Swaps in a minibinder against a Nitrospira HEAT repeat protein

The target is a HEAT repeat domain-containing protein from Nitrospira sp., possibly one domain of it.

Target sequence: MRSVFFIVVGIFFGGCDSYTSPHQQFFEKPPDVQASEIHHYPLDEQISLMILGMQQEPPQNGLVAEVAKNGEVVLPTLLHRLPIVEDEHQLGAILYCLLEIDLRHYEWKNDPKYVPLLQQELAKMTDSALRQEATRAVLSGAASHSNFEKRPSD

Starting binder: SEEERYAEAVIAFVKFMVRARGLDLDDDEIRRVVEEIMAEALRSGRDPADALREIMDTVLRRAYRRR

The predicted pose of the binder on its target:
Amino acid sequence: MRSVFFIVVGIFFGGCDSYTSPHQQFFEKPPDVQASEIHHYPLDEQISLMILGMQQEPPQNGLVAEVAKNGEVVLPTLLHRLPIVEDEHQLGAILYCLLEIDLRHYEWKNDPKYVPLLQQELAKMTDSALRQEATRAVLSGAASHSNFEKRPSD
Amino acid sequence: SEEERYAEAVIAFVKFMVRARGLDLDDDEIRRVVEEIMAEALRSGRDPADALREIMDTVLRRAYRRR
Repeated sequence: MRSVFFIVVGIFFGGCDSYTSPHQQFFEKPPDVQASEIHHYPLDEQISLMILGMQQEPPQNGLVAEVAKNGEVVLPTLLHRLPIVEDEHQLGAILYCLLEIDLRHYEWKNDPKYVPLLQQELAKMTDSALRQEATRAVLSGAASHSNFEKRPSD
Repeated sequence: SEEERYAEAVIAFVKFMVRARGLDLDDDEIRRVVEEIMAEALRSGRDPADALREIMDTVLRRAYRRR
């Protein structure tokens, strides 16, 4: 019974099941289940799921927040994805996650390791318009955010 | 002022997020949303991260409704 059902489904969709990414099952779940389950994936896969979730209408902002909860641990993986982005949509998801991390989980703007690393990854971007937009959106906003923050400082 | 520079940076980022999604929301409406939420956040001592998230959720929700 089960084997016949799988064969029929595969034939009907021209092998759709054999080409379906593991992400299809993830997005079939309710949004609150997605937010809980995303933490079970490797970091690079979490970023891919976050990018795909932001392509929905309306976008799944909650997945960005969940990936950002990894804090510093996810920063190298996020920064490495910057030169790979293909369009403004993918770029936007990564930038939003970076800003969420900085504002809520790990102030990477205050860590001398990460600002140069971000600048190095931005410099690798071959699309100059995307690179310019990313540079303006993140580095300018990061500096301005520091001045807006509350004053419990030293 | 530094607060005005930060508000302009947030407005620019929010406009980028709307454009990147192929949406169109009036620039004056985006500005009003950012300025109103940031002004309230400053008055109430609200966490800047919570303010940014509310701005983003509000702007994107409105942009999708207008589509």

Every structure and binding outcome described here is a computational prediction, not a measurement.

Step 1. Problem: The binder's Leu52, in helix 3, rests against target Leu103, and its terminal Arg67 forms a salt bridge with target Glu57. How does Leu52Ser + Arg67Met compare with the starting design? Solution: It ranks far lower and cannot be placed reliably on the target. Losing a hydrophobic contact, a charge pair or both could be responsible. The starting design remains the current lead.

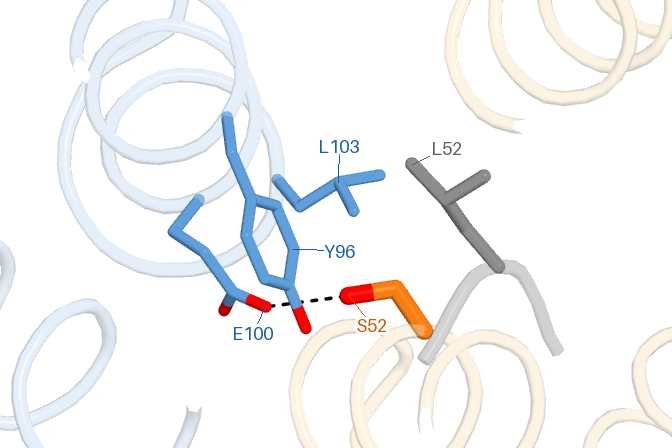
Leu52Ser near target Tyr96, Glu100 and Leu103, with the old side chain gray, the new one orange and target residues blue. These views use one predicted model apiece and draw its polar contacts as dashes; only those that persist from model to model count as bonds in the text.

Step 2. Problem: Binder Arg53, in helix 3, only grazes target Asn61, Gly62, Ala65, Tyr96 and Glu100. What does Arg53Glu do? Solution: Predicted affinity is much lower. Glu53 brushes target Tyr96 and Arg104, while binder Phe16 trades target Glu88 for Leu95. A negative charge may be unwelcome near the target's Glu100, even though the arginine made little direct contact.

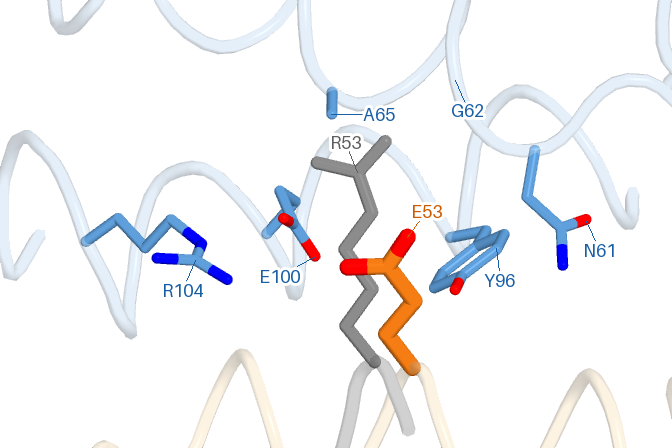
Arg53Glu with target Asn61, Tyr96, Glu100 and Arg104.

Step 3. Problem: In the binder, Tyr6 of helix 1 lies against target Ser144 and Phe148, and Asp50 of helix 3 pairs with target Arg104. How does Tyr6Phe + Asp50Leu fare? Solution: It underperforms in silico. Phe6 turns to target Leu103, Leu50 hardly reaches Arg104, and binder Leu60 leaves target Pro59. The new hydrophobic contact apparently fails to repay these losses, though neither swap can be singled out.

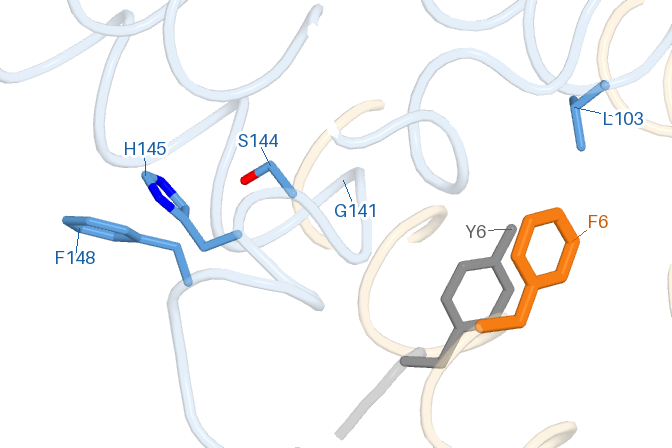
Tyr6Phe with target Leu103, Ser144 and Phe148.

Step 4. Problem: Binder Phe16, in helix 1, sits among target Glu88, Leu91, Gly92 and Glu133, while Leu42, in helix 2, touches target Phe148. What follows from Phe16Lys + Leu42Tyr? Solution: The pair is predicted to be very harmful, and no dependable binding arrangement emerges. Lysine might seem to suit the two glutamates, but it probably cannot replace a ring lying over Leu91 and Gly92. The bulkier Tyr42 may also contribute.

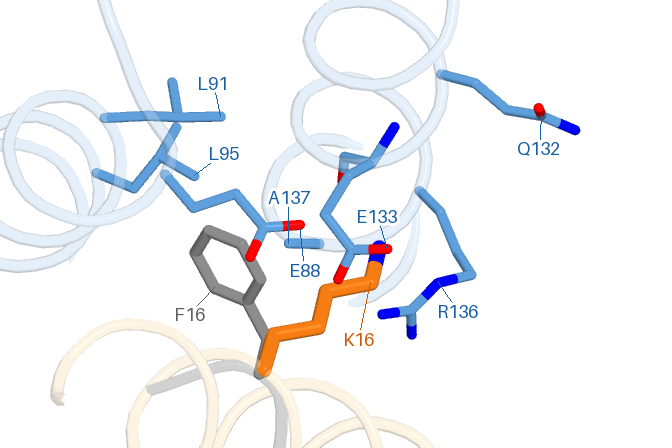
Phe16Lys, overlaid on the earlier design's pose, with target Glu88, Leu91, Leu95 and Glu133.

Step 5. Problem: Binder Phe13, in helix 1, nestles against target Leu95, Tyr96, Leu99 and Ala137. What is the effect of Phe13Trp? Solution: The design ranks far lower, with its position on the target uncertain. This swap stands alone, so the change belongs to position 13. Tryptophan's double ring is probably too large for this hydrophobic patch.

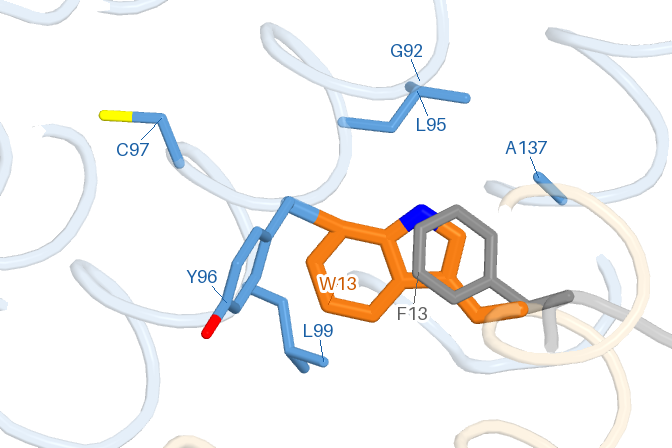
Phe13Trp with target Leu95, Tyr96, Leu99 and Ala137.

Step 6. Problem: Binder Arg5, in helix 1, has no lasting contact with the target, and Tyr64, in helix 3, leans on target Glu57 and Pro59. How does Arg5Ser + Tyr64Glu rank? Solution: It ranks lower. Ser5 also stays clear of the target, whereas Glu64 brings a negative charge beside Glu57. Repulsion and the loss of the ring against Pro59 are the likelier causes.

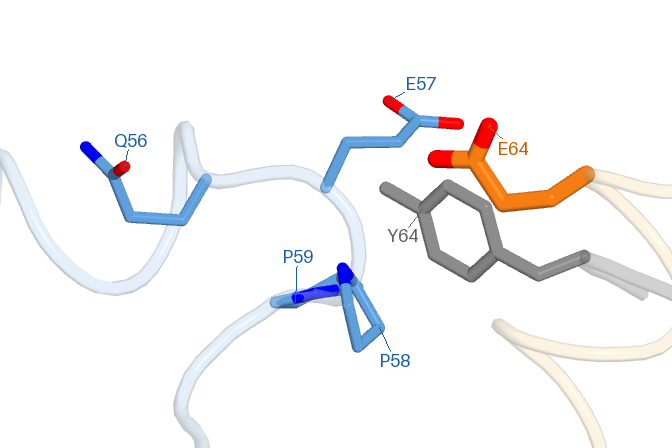
Tyr64Glu with target Glu57, Pro58 and Pro59.

Step 7. Problem: The binder's Leu42, in helix 2, touches target Phe148. What happens with Leu42Val alone? Solution: Predicted affinity is higher, and this design becomes the current lead. The shorter valine makes no consistent contact with the target, so the contacts do not explain the gain. The leucine's contact with Phe148 is evidently dispensable.

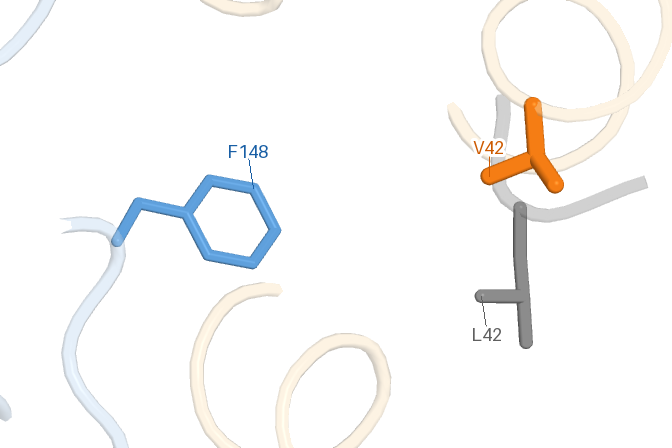
Leu42Val with target Phe148.

Step 8. Problem: Binder Glu3, in helix 1, just skims target Lys150, and Arg67 pairs with target Glu57. How does Glu3Asp + Arg67Asn compare with the current lead? Solution: It underperforms badly in silico and has no well-defined placement. Asparagine cannot supply the charge that met Glu57, while aspartate near the start of helix 1 might alter the helix. Either could matter.

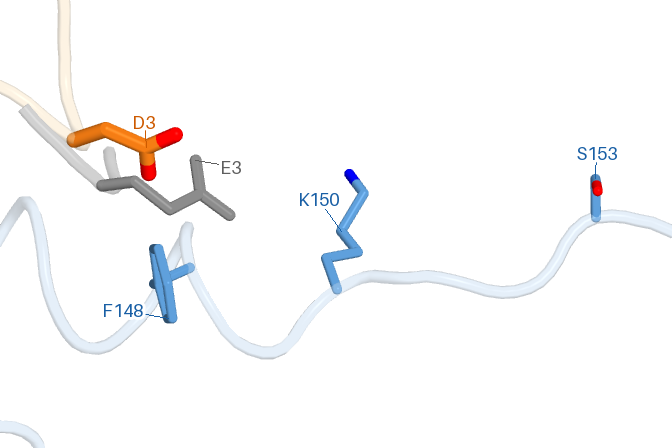
Glu3Asp with target Phe148, Lys150 and Ser153.

Step 9. Problem: In the current lead, Phe16 still contacts target Glu88, Leu91, Gly92 and Glu133, and Arg53 forms a salt bridge with target Glu100 while lying near the positive Arg104. What does Phe16Asn + Arg53Asn do? Solution: Predicted affinity is far lower, and the complex cannot be modelled with confidence. Small, neutral asparagines replace both a broad ring and a paired charge, which plausibly weakens two parts of the interface at once.

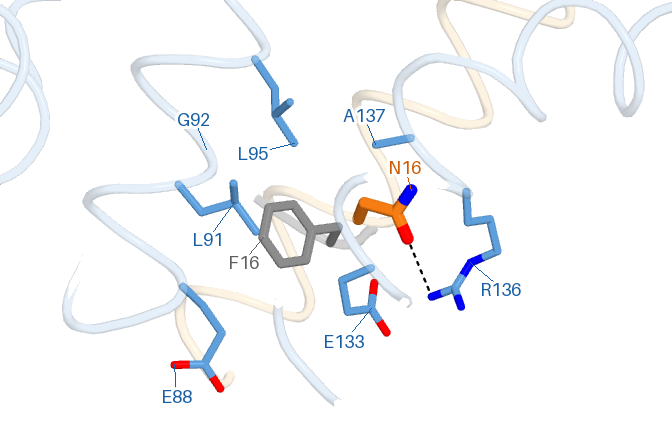
Phe16Asn with target Glu88, Leu91, Gly92 and Glu133.

Step 10. Problem: Binder Tyr6 touches target Phe148, and Met56, in helix 3, lies against target Tyr96. What is predicted for Tyr6Phe + Met56Glu? Solution: The combination is predicted to be very harmful, leaving no trustworthy pose. Pressing a carboxylate against Tyr96 would carry a cost in lost hydration, making Glu56 the natural suspect, although Phe6 is not cleared.

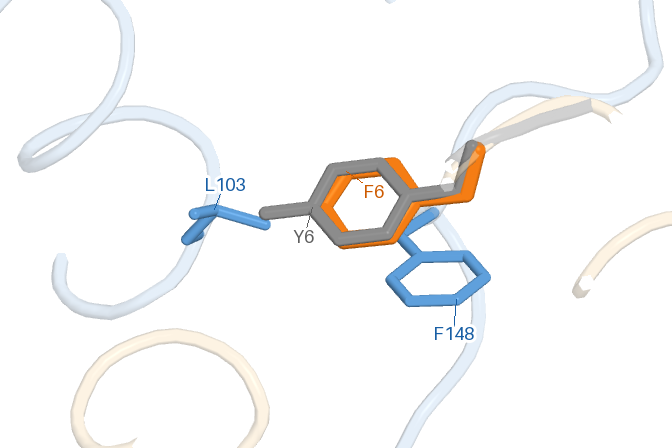
Tyr6Phe, overlaid on the earlier design's pose, with target Leu103 and Phe148.

Step 11. Problem: Binder Asp47, in the loop before helix 3, forms a salt bridge with target Arg104, and Met56 meets target Tyr96. Where does Asp47Glu + Met56Phe rank? Solution: It ranks much lower. Glu47 only brushes Arg104, and Phe56 reaches target Met54 and Asn61 as well as Tyr96. The binder moves, and its Tyr6, Met38 and Pro48 all leave target Phe148. The rigid ring may gain its contacts by pushing the binder out of place.

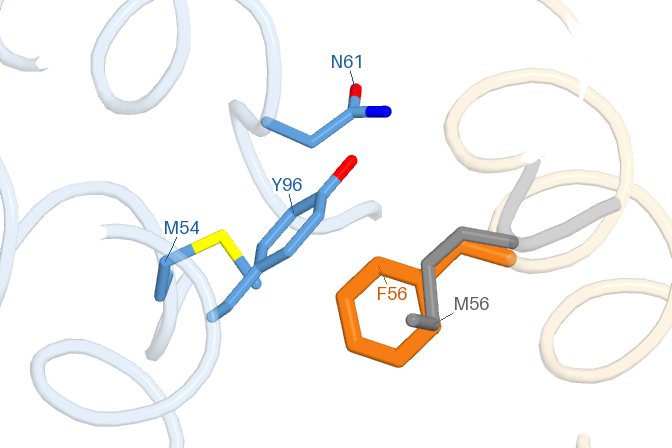
Met56Phe with target Met54, Asn61 and Tyr96.

Step 12. Problem: Binder Tyr6 rests on target Phe148, and Arg67 pairs with target Glu57. How does Tyr6Phe + Arg67Tyr perform? Solution: It underperforms by a wide margin in silico. Phe6 keeps Phe148 and adds target Leu103, and binder Phe16 gains target Leu95, but Tyr67 finds no stable partner. The lost salt bridge is the most visible cost, though the missing hydroxyl at position 6 may count too.

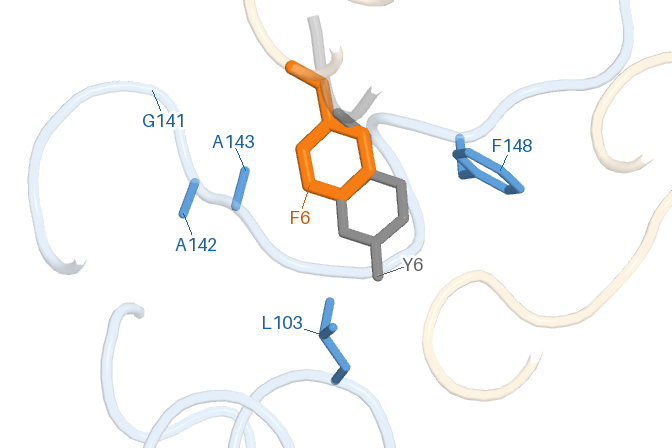
Tyr6Phe with target Leu103, Ala142 and Phe148.

Step 13. Problem: In the current lead, Tyr6 contacts target Phe148 and Leu52 contacts target Tyr96. What comes of Tyr6Leu + Leu52Ile? Solution: Predicted affinity is much lower. Leu6 moves to target Leu103, Ile52 only skims Tyr96 and Leu103, and binder Met38 and Pro48 lose Phe148. Binder Tyr64 gains a hydrogen bond to target Glu57 but leaves Pro59. Both swaps supply hydrophobic side chains, so shape is probably the issue.

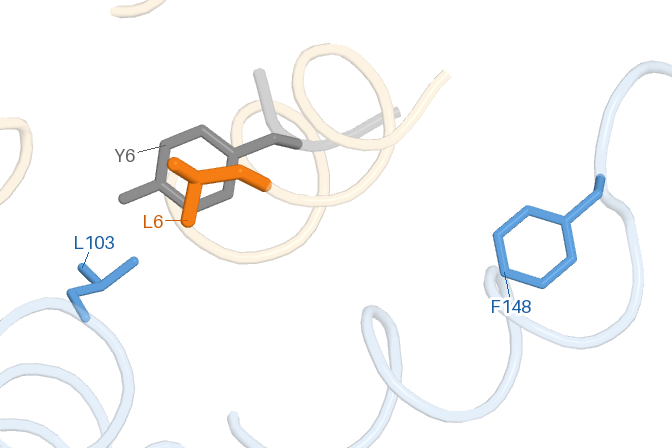
Tyr6Leu with target Leu103 and Phe148.

Step 14. Problem: Binder Phe13 covers target Leu95, Tyr96 and Leu99, and Arg53 pairs with target Glu100 near Arg104. What is the result of Phe13Val + Arg53Phe? Solution: The design ranks far lower. Val13 keeps Leu95 and Tyr96 but misses Leu99, and Phe53 lies against target Asn61 with no salt bridge. The binder resettles, gaining some helix 1 contacts but losing target Phe148. Valine may be too short here, and the lost charge may add to the cost.

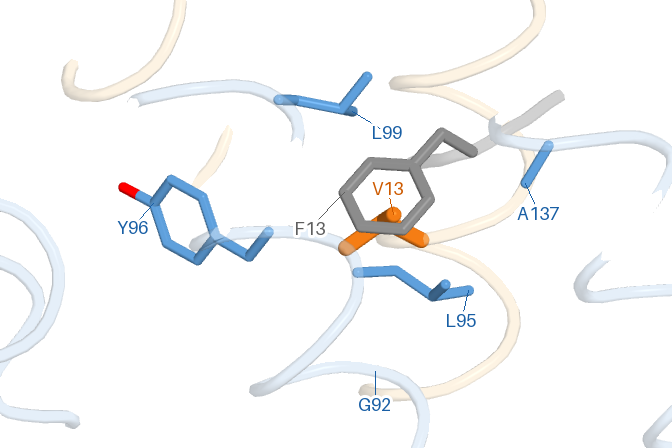
Phe13Val with target Leu95, Tyr96, Leu99 and Ala137.

Step 15. Problem: Binder Tyr64 lies against target Glu57 and Pro59, and Arg67 pairs with that same glutamate. How does Tyr64Phe + Arg67Gln fare? Solution: It is predicted to be strongly harmful. Phe64 keeps only Glu57, Gln67 has no lasting contact, and binder Phe16 and Arg19 both lose target Glu88. Removing a hydroxyl and a positive charge probably leaves this end of the binder poorly matched to the acidic loop.

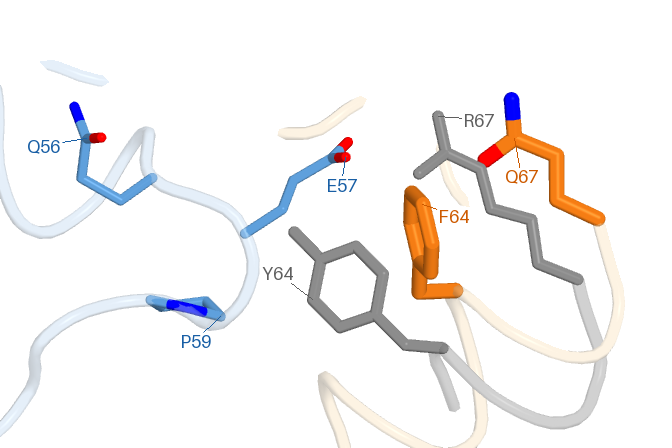
Tyr64Phe + Arg67Gln with target Gln56, Glu57 and Pro59.

Step 16. Problem: The binder's loop residue Asp47 pairs with target Arg104, and Met56 touches target Tyr96. What does Asp47Asn + Met56Ile do? Solution: It outperforms the current lead in silico and replaces it. Ile56 keeps the Tyr96 contact, Asn47 only grazes target Leu103 and Arg104, and binder Met17 loses target Gly92. Compact, nonpolar isoleucine may suit Tyr96 without the charge of glutamate or the bulk of phenylalanine. Still, the contacts show no clear gain, and neither swap can claim the credit alone.

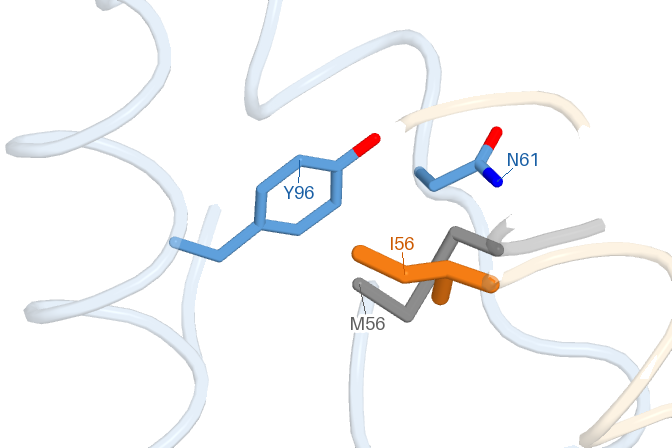
Met56Ile with target Asn61 and Tyr96.

Step 17. Problem: Binder Met17, in helix 1, now lightly touches target Met54 and Tyr96, while Tyr64 leans on target Glu57 and Pro59. How does Met17Phe + Tyr64Phe rank? Solution: It ranks far lower. Yet Phe17 settles against Met54, Phe64 adds target Pro58, binder Phe16 gains target Leu95 and Leu130, and the backbone of binder Ala20 hydrogen-bonds to target His89. These added contacts do not account for the drop. Both designs with Phe64 do poorly, hinting that the tyrosine hydroxyl matters.

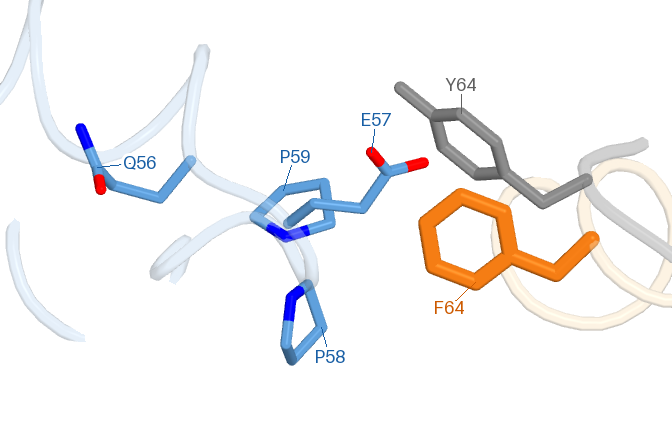
Tyr64Phe with target Glu57, Pro58 and Pro59.

Step 18. Problem: Binder Phe13 lies on target Leu95, Tyr96 and Leu99, and Phe16, one turn along, meets target Glu88, Leu91, Gly92 and Glu133. What is the effect of Phe13Leu + Phe16Tyr? Solution: The pair is predicted to be helpful and becomes the current lead. Leu13 retains all three partners. Tyr16 hydrogen-bonds to the backbone of Glu88 and contacts target Glu88, Gly92, Leu95, Met125, Leu130, Glu133 and Ala134. As the binder repositions, its Tyr6 gains target Leu99 and Leu103 and its Ala9 gains target Ala137, while Ala49 and Asp50 leave target Arg104 and Tyr64 leaves target Glu57. The smaller leucine may let helix 1 settle so that the tyrosine fits, but the swaps are not tested separately.

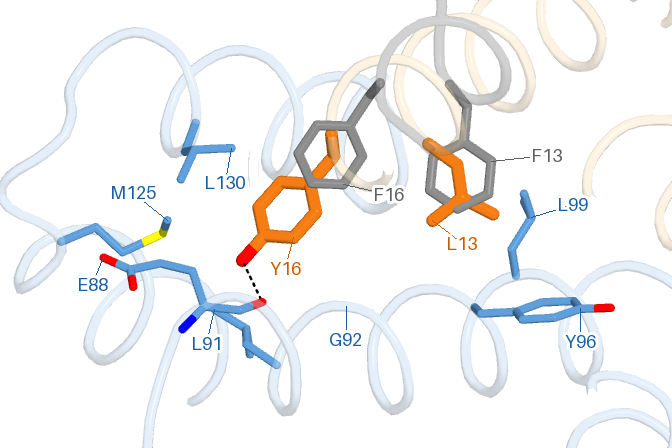
Phe13Leu + Phe16Tyr with target Glu88, Gly92, Tyr96, Leu99, Met125 and Leu130.

The best design overall carries Phe13Leu + Phe16Tyr + Leu42Val + Asp47Asn + Met56Ile. It ranks far higher than the starting design, and its interface is predicted with confidence.

Final binder: SEEERYAEAVIALVKYMVRARGLDLDDDEIRRVVEEIMAEAVRSGRNPADALREIIDTVLRRAYRRR

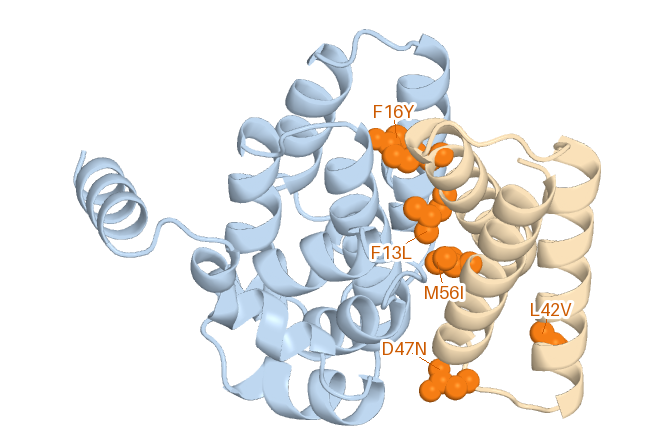
The whole final complex, with the target pale blue, the binder pale orange and side chains that differ from the start as orange spheres.

The predictions favor a binder whose helices 1 and 3 cover the target's hydrophobic patch at Leu95, Tyr96, Leu99 and Leu103. Binder position 13 suits a medium-sized nonpolar side chain such as leucine, and position 16 suits an aromatic ring, with tyrosine able to bond to the target's Glu88 backbone. Binder Met17, Leu52 and Ile56 gather around target Tyr96, and Tyr6 covers target Leu99 and Leu103. Small alanines at binder positions 9 and 12 lie close against target Ala137.

Polar contacts line the edges of the final model. Binder Lys15 and Arg19 pair with target Glu133 and Asp127, Arg21 hydrogen-bonds to target His89 and the Met54 backbone, and Asp57 and the Arg53 backbone bond to target Asn61. Contacts with target Phe148 and Arg104 appear optional.

The clearest things to avoid, according to the predictions, are tryptophan at binder position 13 and glutamate at 53. Paired swaps also argue, less directly, against valine at 13, lysine or asparagine at 16, and glutamate or phenylalanine at 56. Binder Tyr6, Leu52, Arg53, Tyr64 and Arg67 are best kept, since every design that replaces one ranks lower, although the last two make no firm target contact in the final model.